# A helical minibinder against a Hydrogenophaga RES domain

The binder covered a largely hydrophobic surface of a RES domain-containing protein from unclassified Hydrogenophaga, where helices, strands and loops met, with charged side chains scattered among them.

Target sequence: MAARAGGKAHTLPAAGGLLFWRLDKDRHLGTWASGEGAFQVGGRWNARGTRVIYGALDPATALLEVAVHAGFAALDAVAHSLVCARWLDIARVKVLPPDAFPDPSWLRPGVPGAAQQAFAAEQMKSHPVLVLPSVVSPRSWNVVIDVAAAAGQLDTVLTERFSLDGRLLG

Starting binder: SELEKLRKMYLALFYYAAMMAVAERAGNEEALRKYFEKFKSLYKKVRGEEIYTPEEVFEVIDELTEGYLEVLRELERERRQ

The two are predicted to dock like this:
């Protein structure tokens, strides 16, 4: 099944930069932009040894990306915060809609392979920020940011402690 | 405060949407309906609008994100007073 992001082509804002969201453990908030996790283990769109930041264009997708691996109940067991951040130079952002991908299986669940990581690296040579379909939330968008290009480009807009009423989690 | 209550309601909306996405990935129609009904009910309280299908949940996420950010900014201003 091909990924479908919002039912419409995503349109970047004309000004104001690109807002994105992450859910991070509180103990790691000081280094949320380091790309250390992606560097150590690789990710869907980066080879091990490359520093990238992953994010989402909305809080629900950010929550989902973390909860798929840890479970929603575990989110309250360890302190987490939602980080809203902004990439400043919108001209350096590229949107990759589903039809831009040479292999549509890259947009479905599965273990990432070297080919999709290399594709993203090639795209990042010209645009260090990619907006692309979320595999875990097919109607939504993820952001992948090359840390090497991020100096002077990232601004933390807000940090908000994530806590849900236990009655809502049922 | 009213803003703190609204913040929590936005977080719950995002949680319900995320649970719908999990259910959809799993092919779990029962869970999808459960979380859609929770989203629909709370969305009406927060936005005053009806939605009728699970697909609409994902279409309103951007609007909800903007509203949530406005609430957070207003709370930040109150704390700084």
């Amino acid at each position: 099944m091909a990924a479908r992001a919002g039912g419409k082509a995503h349109t970047l804002p004309a000004a104001g930069g690109l807002l994105f969201w992450r859910l991070d453990k509180d103990r790691h908030l000081g280094t949320w932009a380091s790309g250390e996790g992606a560097f150590q283990v690789g990710g869907r769109w980066n080879a091990r040894g490359t520093r990238v930041i992953y994010g989402a264009l909305d809080p629900a997708t950010a929550l989902l990306e973390v909860a798929v691996h840890a479970g929603f109940a575990a989110l309250d067991a360890v302190a987490h915060s939602l980080v809203c951040a902004r990439w400043l130079d919108i001209a350096r952002v590229k949107v990759l809609p589903p039809d831009a991908f040479p292999d549509p299986s890259w947009l479905r669940p599965g273990v990432p392979g070297a080919a999709q990581q290399a594709f993203a690296a090639e795209q990042m040579k010209s645009h260090p920020v990619l907006v692309l379909p979320s595999v875990v939330s097919p109607r939504s968008w993820n952001v992948v940011i090359d840390v090497a290009a991020a100096a002077g480009q990232l601004d933390t807009v807000l940090t908000e402690r994530f806590s849900l009423d236990g009655r809502l989690l049922g | 405060s009213e803003l703190e209550k609204l913040r929590k309601m936005y977080l719950a909306l995002f949680y319900y949407a995320a649970m719908m996405a999990v259910a959809e990935r799993a092919g779990n129609e029962e869970a999808l309906r459960k979380y859609f009904e929770k989203f629909k009910s709370l969305y009406k309280k927060v936005r005053g609008e009806e939605i009728y299908t699970p697909e609409e949940v994902f279409e309103v996420i951007d609007e909800l994100t903007e509203g949530y950010l406005e609430v957070l900014r207003e709370l930040e201003r109150e704390r700084r007073q």

The binder's first helix lay against the target's Ala60, Leu64, Phe72 and Leu164, and its third against the target's Asp58, Trp21 and Leu82. All structures were computed, so every effect on binding is a prediction, not a measurement.

## Round 1: tyrosine in place of Met19

Tyrosine in place of the binder's Met19 ranked about level with the starting design and was not kept. Both side chains rested against the target's Phe72, and the ring found no new partner.

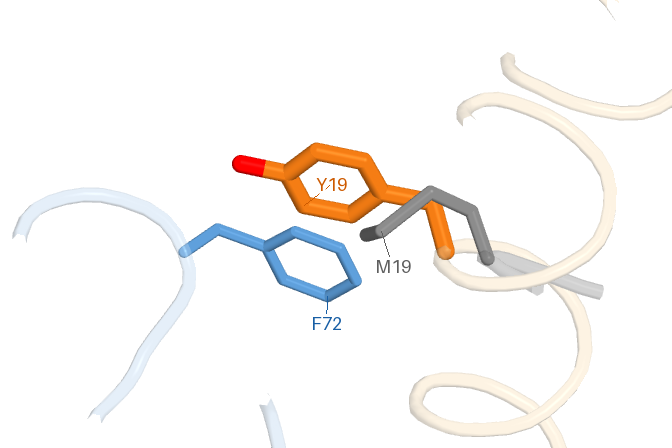
Tyrosine in place of Met19 beside Phe72, with the old side chain gray, the new one orange and the target blue. These views use one predicted model apiece and draw its polar contacts as dashes; some don't hold up in repeat predictions, and the text doesn't count them.

## Round 2: tyrosine in place of Phe14

With tyrosine in place of Phe14, the binder ranked worse. Either ring met the target's Pro59 and Ala60. The binder's Ala12 lost the target's Leu168, but that had also happened harmlessly in round 1, so the contacts left the drop unexplained.

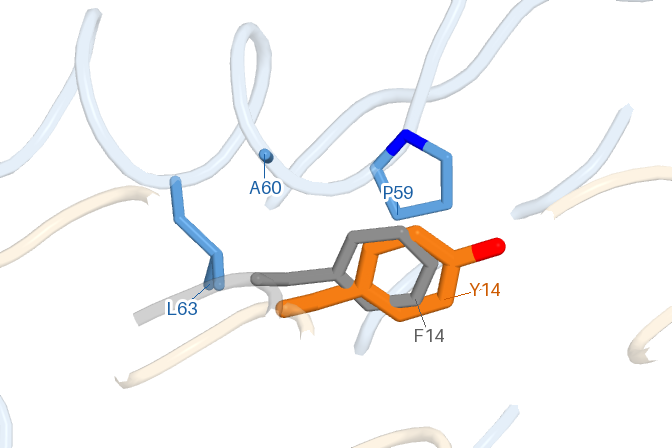
Tyrosine in place of Phe14, with the target's Pro59, Ala60 and Leu63.

## Round 3: histidine in place of Ile61

Histidine in place of the binder's Ile61 also ranked worse. Isoleucine had leaned against the target's Asp58, whereas histidine only grazed Asp58 and Ala60, suggesting a looser fit.

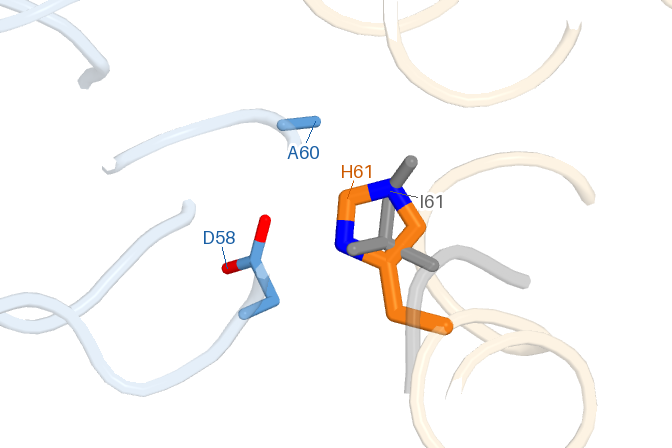
Histidine in place of Ile61, with the target's Asp58 and Ala60.

## Round 4: leucine in place of Ala17, alanine in place of Tyr68

The binder with leucine in place of Ala17 and alanine in place of Tyr68 ranked worse. Leucine made fuller contact with the target's Ala60, but alanine gave up the ring's hold on the target's Trp21, Pro59 and Leu82. Uncovering that hydrophobic patch was a plausible cost, though neither mutation was tested alone.

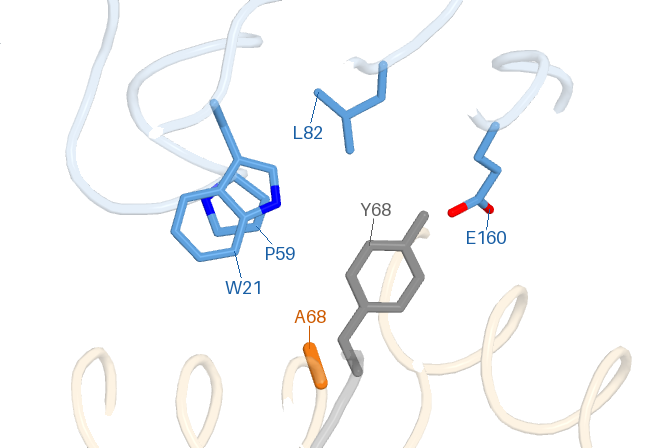
Alanine in place of Tyr68, with the target's Trp21, Pro59, Leu82 and Glu160.

## Round 5: leucine in place of Ala18, tyrosine in place of Arg73

Leucine in place of Ala18, with tyrosine in place of Arg73, left the binder ranking far worse. The complex could not be modeled reliably. The binder's Ala18 had sat against the target's Leu64, while its Arg73 had no stable partner, so crowding at position 18 was a reasonable but unproven suspect.

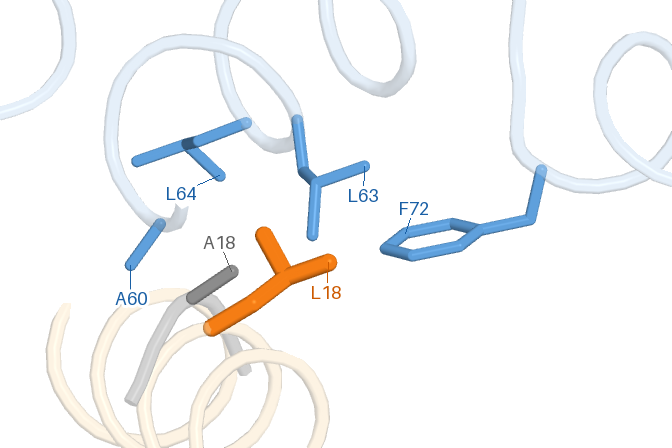
Leucine in place of Ala18, with the target's Ala60, Leu63, Leu64 and Phe72.

## Round 6: glutamine in place of Leu11

Glutamine in place of the binder's Leu11 ranked better and became the running best. Leucine had only brushed the target's Leu82 and Phe162. Glutamine settled against Phe162 and hydrogen-bonded to the target's Glu160 and the backbone of Arg161 and Ser163. Its amide, both donor and acceptor, apparently satisfied polar groups that leucine could not.

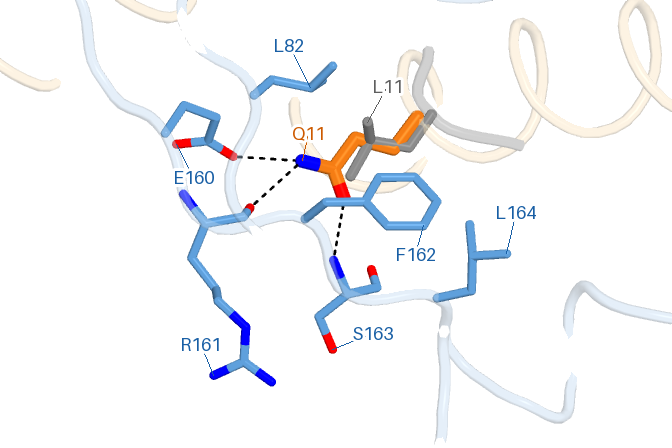
Glutamine in place of Leu11, with the target's Leu82 and Glu160 through Leu164.

## Round 7: tyrosine in place of Val22, alanine in place of Ser41

Together, tyrosine in place of Val22 and alanine in place of Ser41 ranked better, and both joined the running best. Valine had reached only the target's Phe72, while tyrosine also covered Leu64 and Val68. The binder's Ala18 gained Phe72 as its Ala21 lost Leu64. Broader hydrophobic coverage may have helped, but so might Ala41, away from the interface, since alanine favors helices.

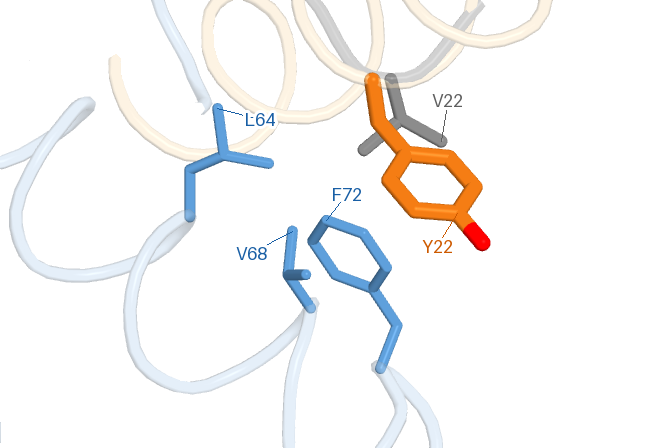
Tyrosine in place of Val22, with the target's Leu64, Val68 and Phe72.

## Round 8: valine in place of Met19

Valine in place of the binder's Met19 ranked better and was carried forward. Like methionine, it touched the target's Phe72, so the contact pattern offered no reason for the gain.

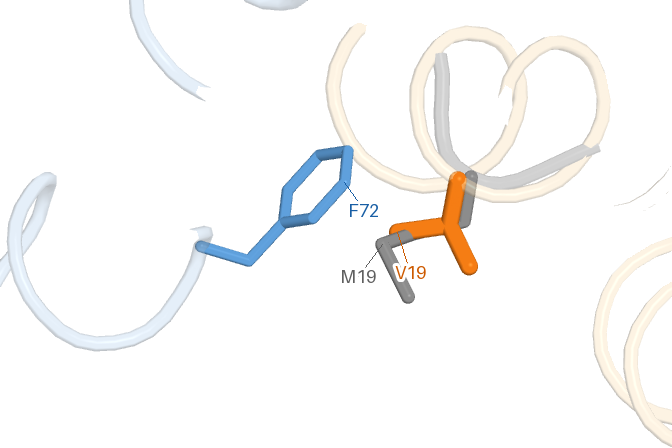
Valine in place of Met19, beside the target's Phe72.

## Round 9: aspartate in place of Ala18, glutamine in place of Glu59

With aspartate in place of Ala18 and glutamine in place of Glu59, the binder ranked far worse. Aspartate kept the target's Leu64 and Phe72, added Ala60 and hydrogen-bonded to Leu64's backbone, but the binder's Tyr22 lost Leu64. Glutamine gave up a marginal contact with the target's Lys8. Of the pair, the likelier problem was a larger, charged group among hydrophobic neighbors.

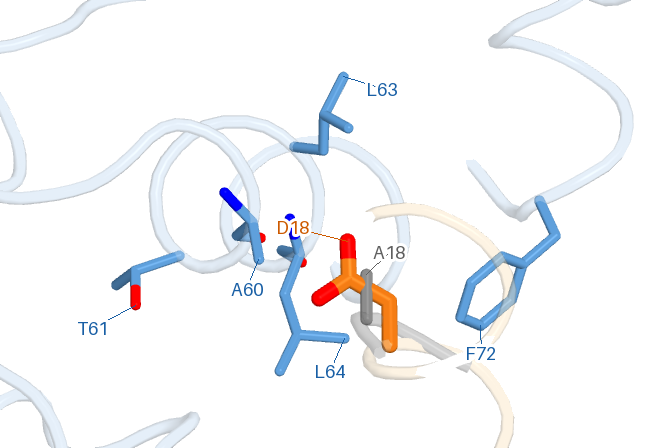
Aspartate in place of Ala18, with the target's Ala60, Thr61, Leu63, Leu64 and Phe72.

## Round 10: aspartate in place of Glu55

Aspartate in place of the binder's Glu55 left the ranking essentially unchanged and was not kept. It formed a salt bridge to the target's Arg139 that glutamate had lacked, but water competes for such pairs, which may have limited the benefit.

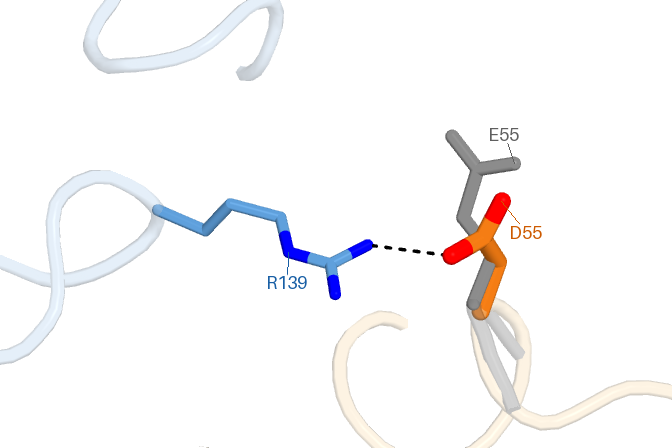
Aspartate in place of Glu55, beside the target's Arg139.

## Round 11: lysine in place of Tyr15, phenylalanine in place of Tyr68

Combining lysine in place of Tyr15 with phenylalanine in place of Tyr68 made the binder rank worse. Phenylalanine preserved the old ring's contacts. Lysine kept the target's Leu164 and reached Phe162, Leu168 and the Ser163 backbone, but abandoned Phe72. The binder's Arg7 and Gln11 also lost hydrogen bonds to the target's backbone. Lysine may have disturbed that network, although the missing hydroxyl at position 68 could also have mattered.

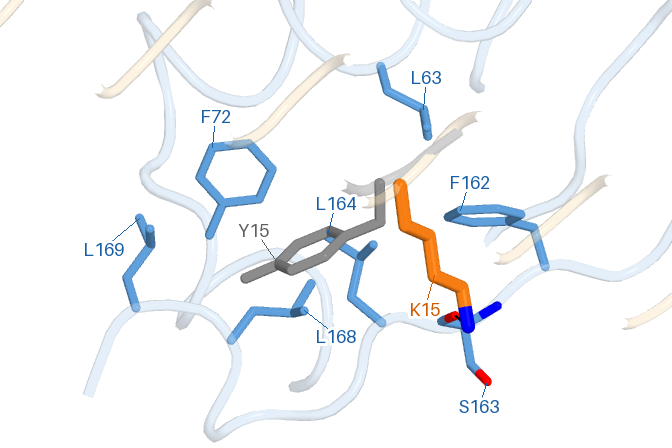
Lysine in place of Tyr15, with target residues including Phe72, Ser163 and Leu164.

## Round 12: phenylalanine in place of Tyr15

Phenylalanine in place of the binder's Tyr15 ranked about the same, so tyrosine stayed. The ring retained the target's Phe72 and Leu164 and added Leu168, suggesting that the hydroxyl was dispensable.

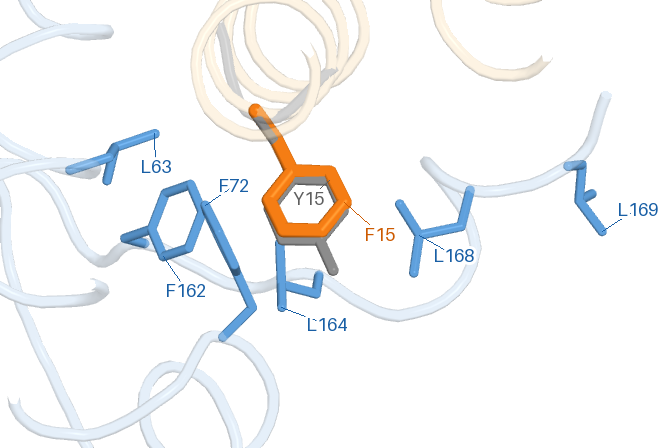
Phenylalanine in place of Tyr15, with target residues including Phe72, Leu164 and Leu168.

## Round 13: tyrosine in place of Phe14, glutamine in place of Val19

Tyrosine in place of Phe14 and glutamine in place of Val19 ranked level with the running best, which stood. These binder positions kept their target partners, Pro59 and Ala60 for the ring and Phe72 for glutamine. Position 19 thus seemed to tolerate a polar group.

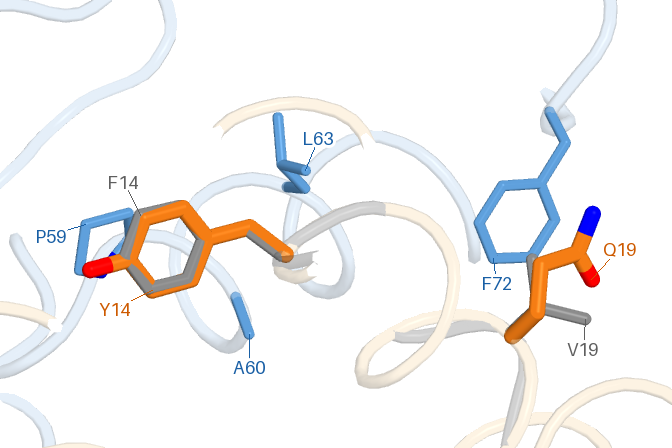
Tyrosine in place of Phe14 and glutamine in place of Val19, with the target's Pro59, Ala60, Leu63 and Phe72.

## Round 14: glutamate in place of Arg73

The ranking hardly moved with glutamate in place of the binder's Arg73, and arginine stayed. The mutation removed a positive charge near the target's Arg86 without forming a lasting contact, so any repulsion had probably been mild.

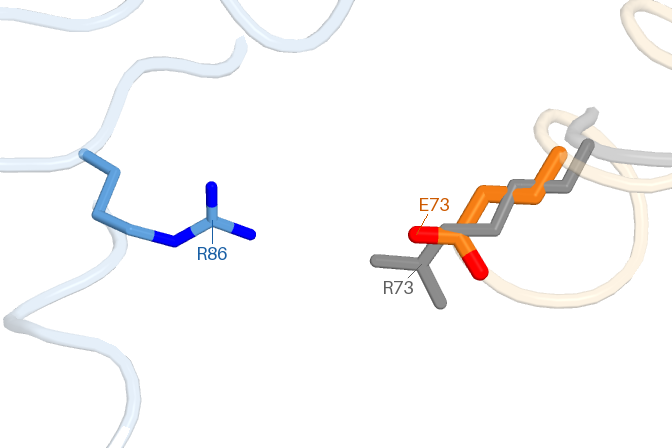
Glutamate in place of Arg73, with the target's Arg86.

## Round 15: arginine in place of Ile61

Arginine in place of the binder's Ile61 ranked about the same and was set aside. It formed a salt bridge with the target's Asp58 and hydrogen bonds to Ser140 and the Arg139 backbone. These perhaps only compensated for isoleucine's lost packing, something histidine had not managed.

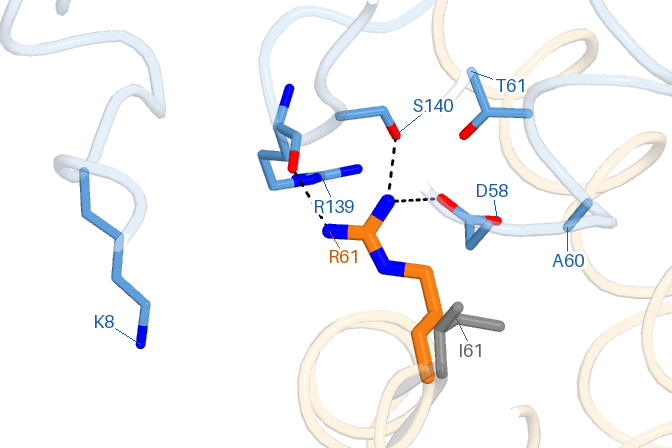
Arginine in place of Ile61, with target residues including Asp58, Arg139 and Ser140.

## Round 16: tyrosine in place of Phe14

Tyrosine in place of the binder's Phe14, on its own, ranked on a par with the running best and was not adopted. It again met the target's Pro59 and Ala60. The penalty of round 2 did not recur in this background, arguing against a general dislike of the hydroxyl.

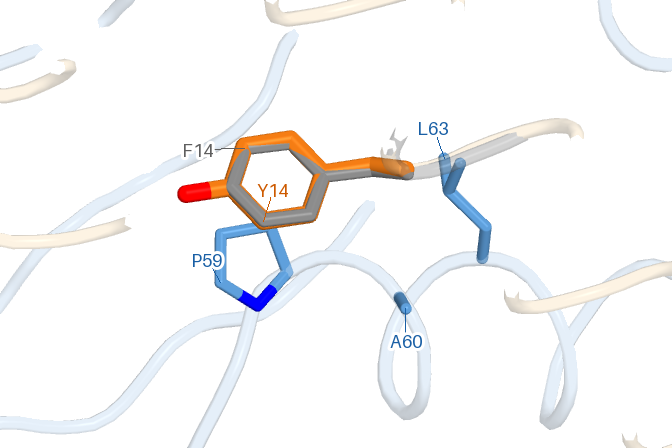
Tyrosine in place of Phe14, beside the target's Pro59, Ala60 and Leu63.

## The final design

The best design came from round 8 and carried Gln11, Val19, Tyr22 and Ala41. It ranked far better than the start, with a confidently predicted interface.

Final binder: SELEKLRKMYQALFYYAAVMAYAERAGNEEALRKYFEKFKALYKKVRGEEIYTPEEVFEVIDELTEGYLEVLRELERERRQ

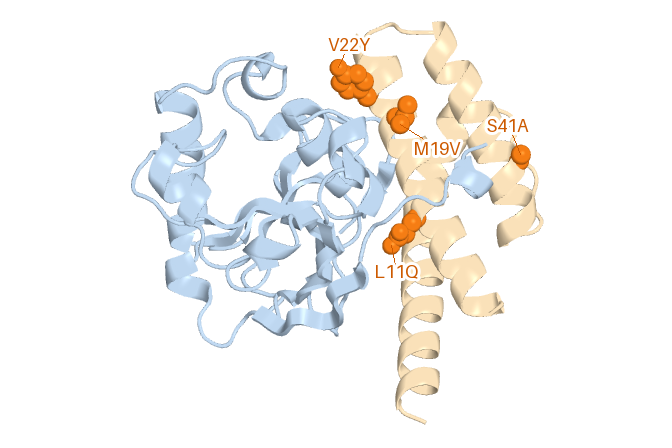
The final complex, with the target pale blue, the binder pale orange and the mutated side chains as orange spheres.

## What this target wants

The predictions favored a side-chain amide at binder position 11, bonding to the target's Glu160 and nearby backbone, amid broad hydrophobic packing. The binder's aromatic rings supplied much of that packing: position 14 over the target's Pro59 and Ala60, 15 against Phe72 and Leu164, 22 across Leu64, Val68 and Phe72, and 68 over Trp21, Pro59 and Leu82. Valine was preferred to methionine at binder position 19, and isoleucine or arginine to histidine at 61.

Enlarging or charging the binder's Ala18, or removing its rings at 15 or 68, looked best avoided, though those warnings all came from paired mutations. Extra salt bridges and relief of charge repulsion brought no clear predicted gain.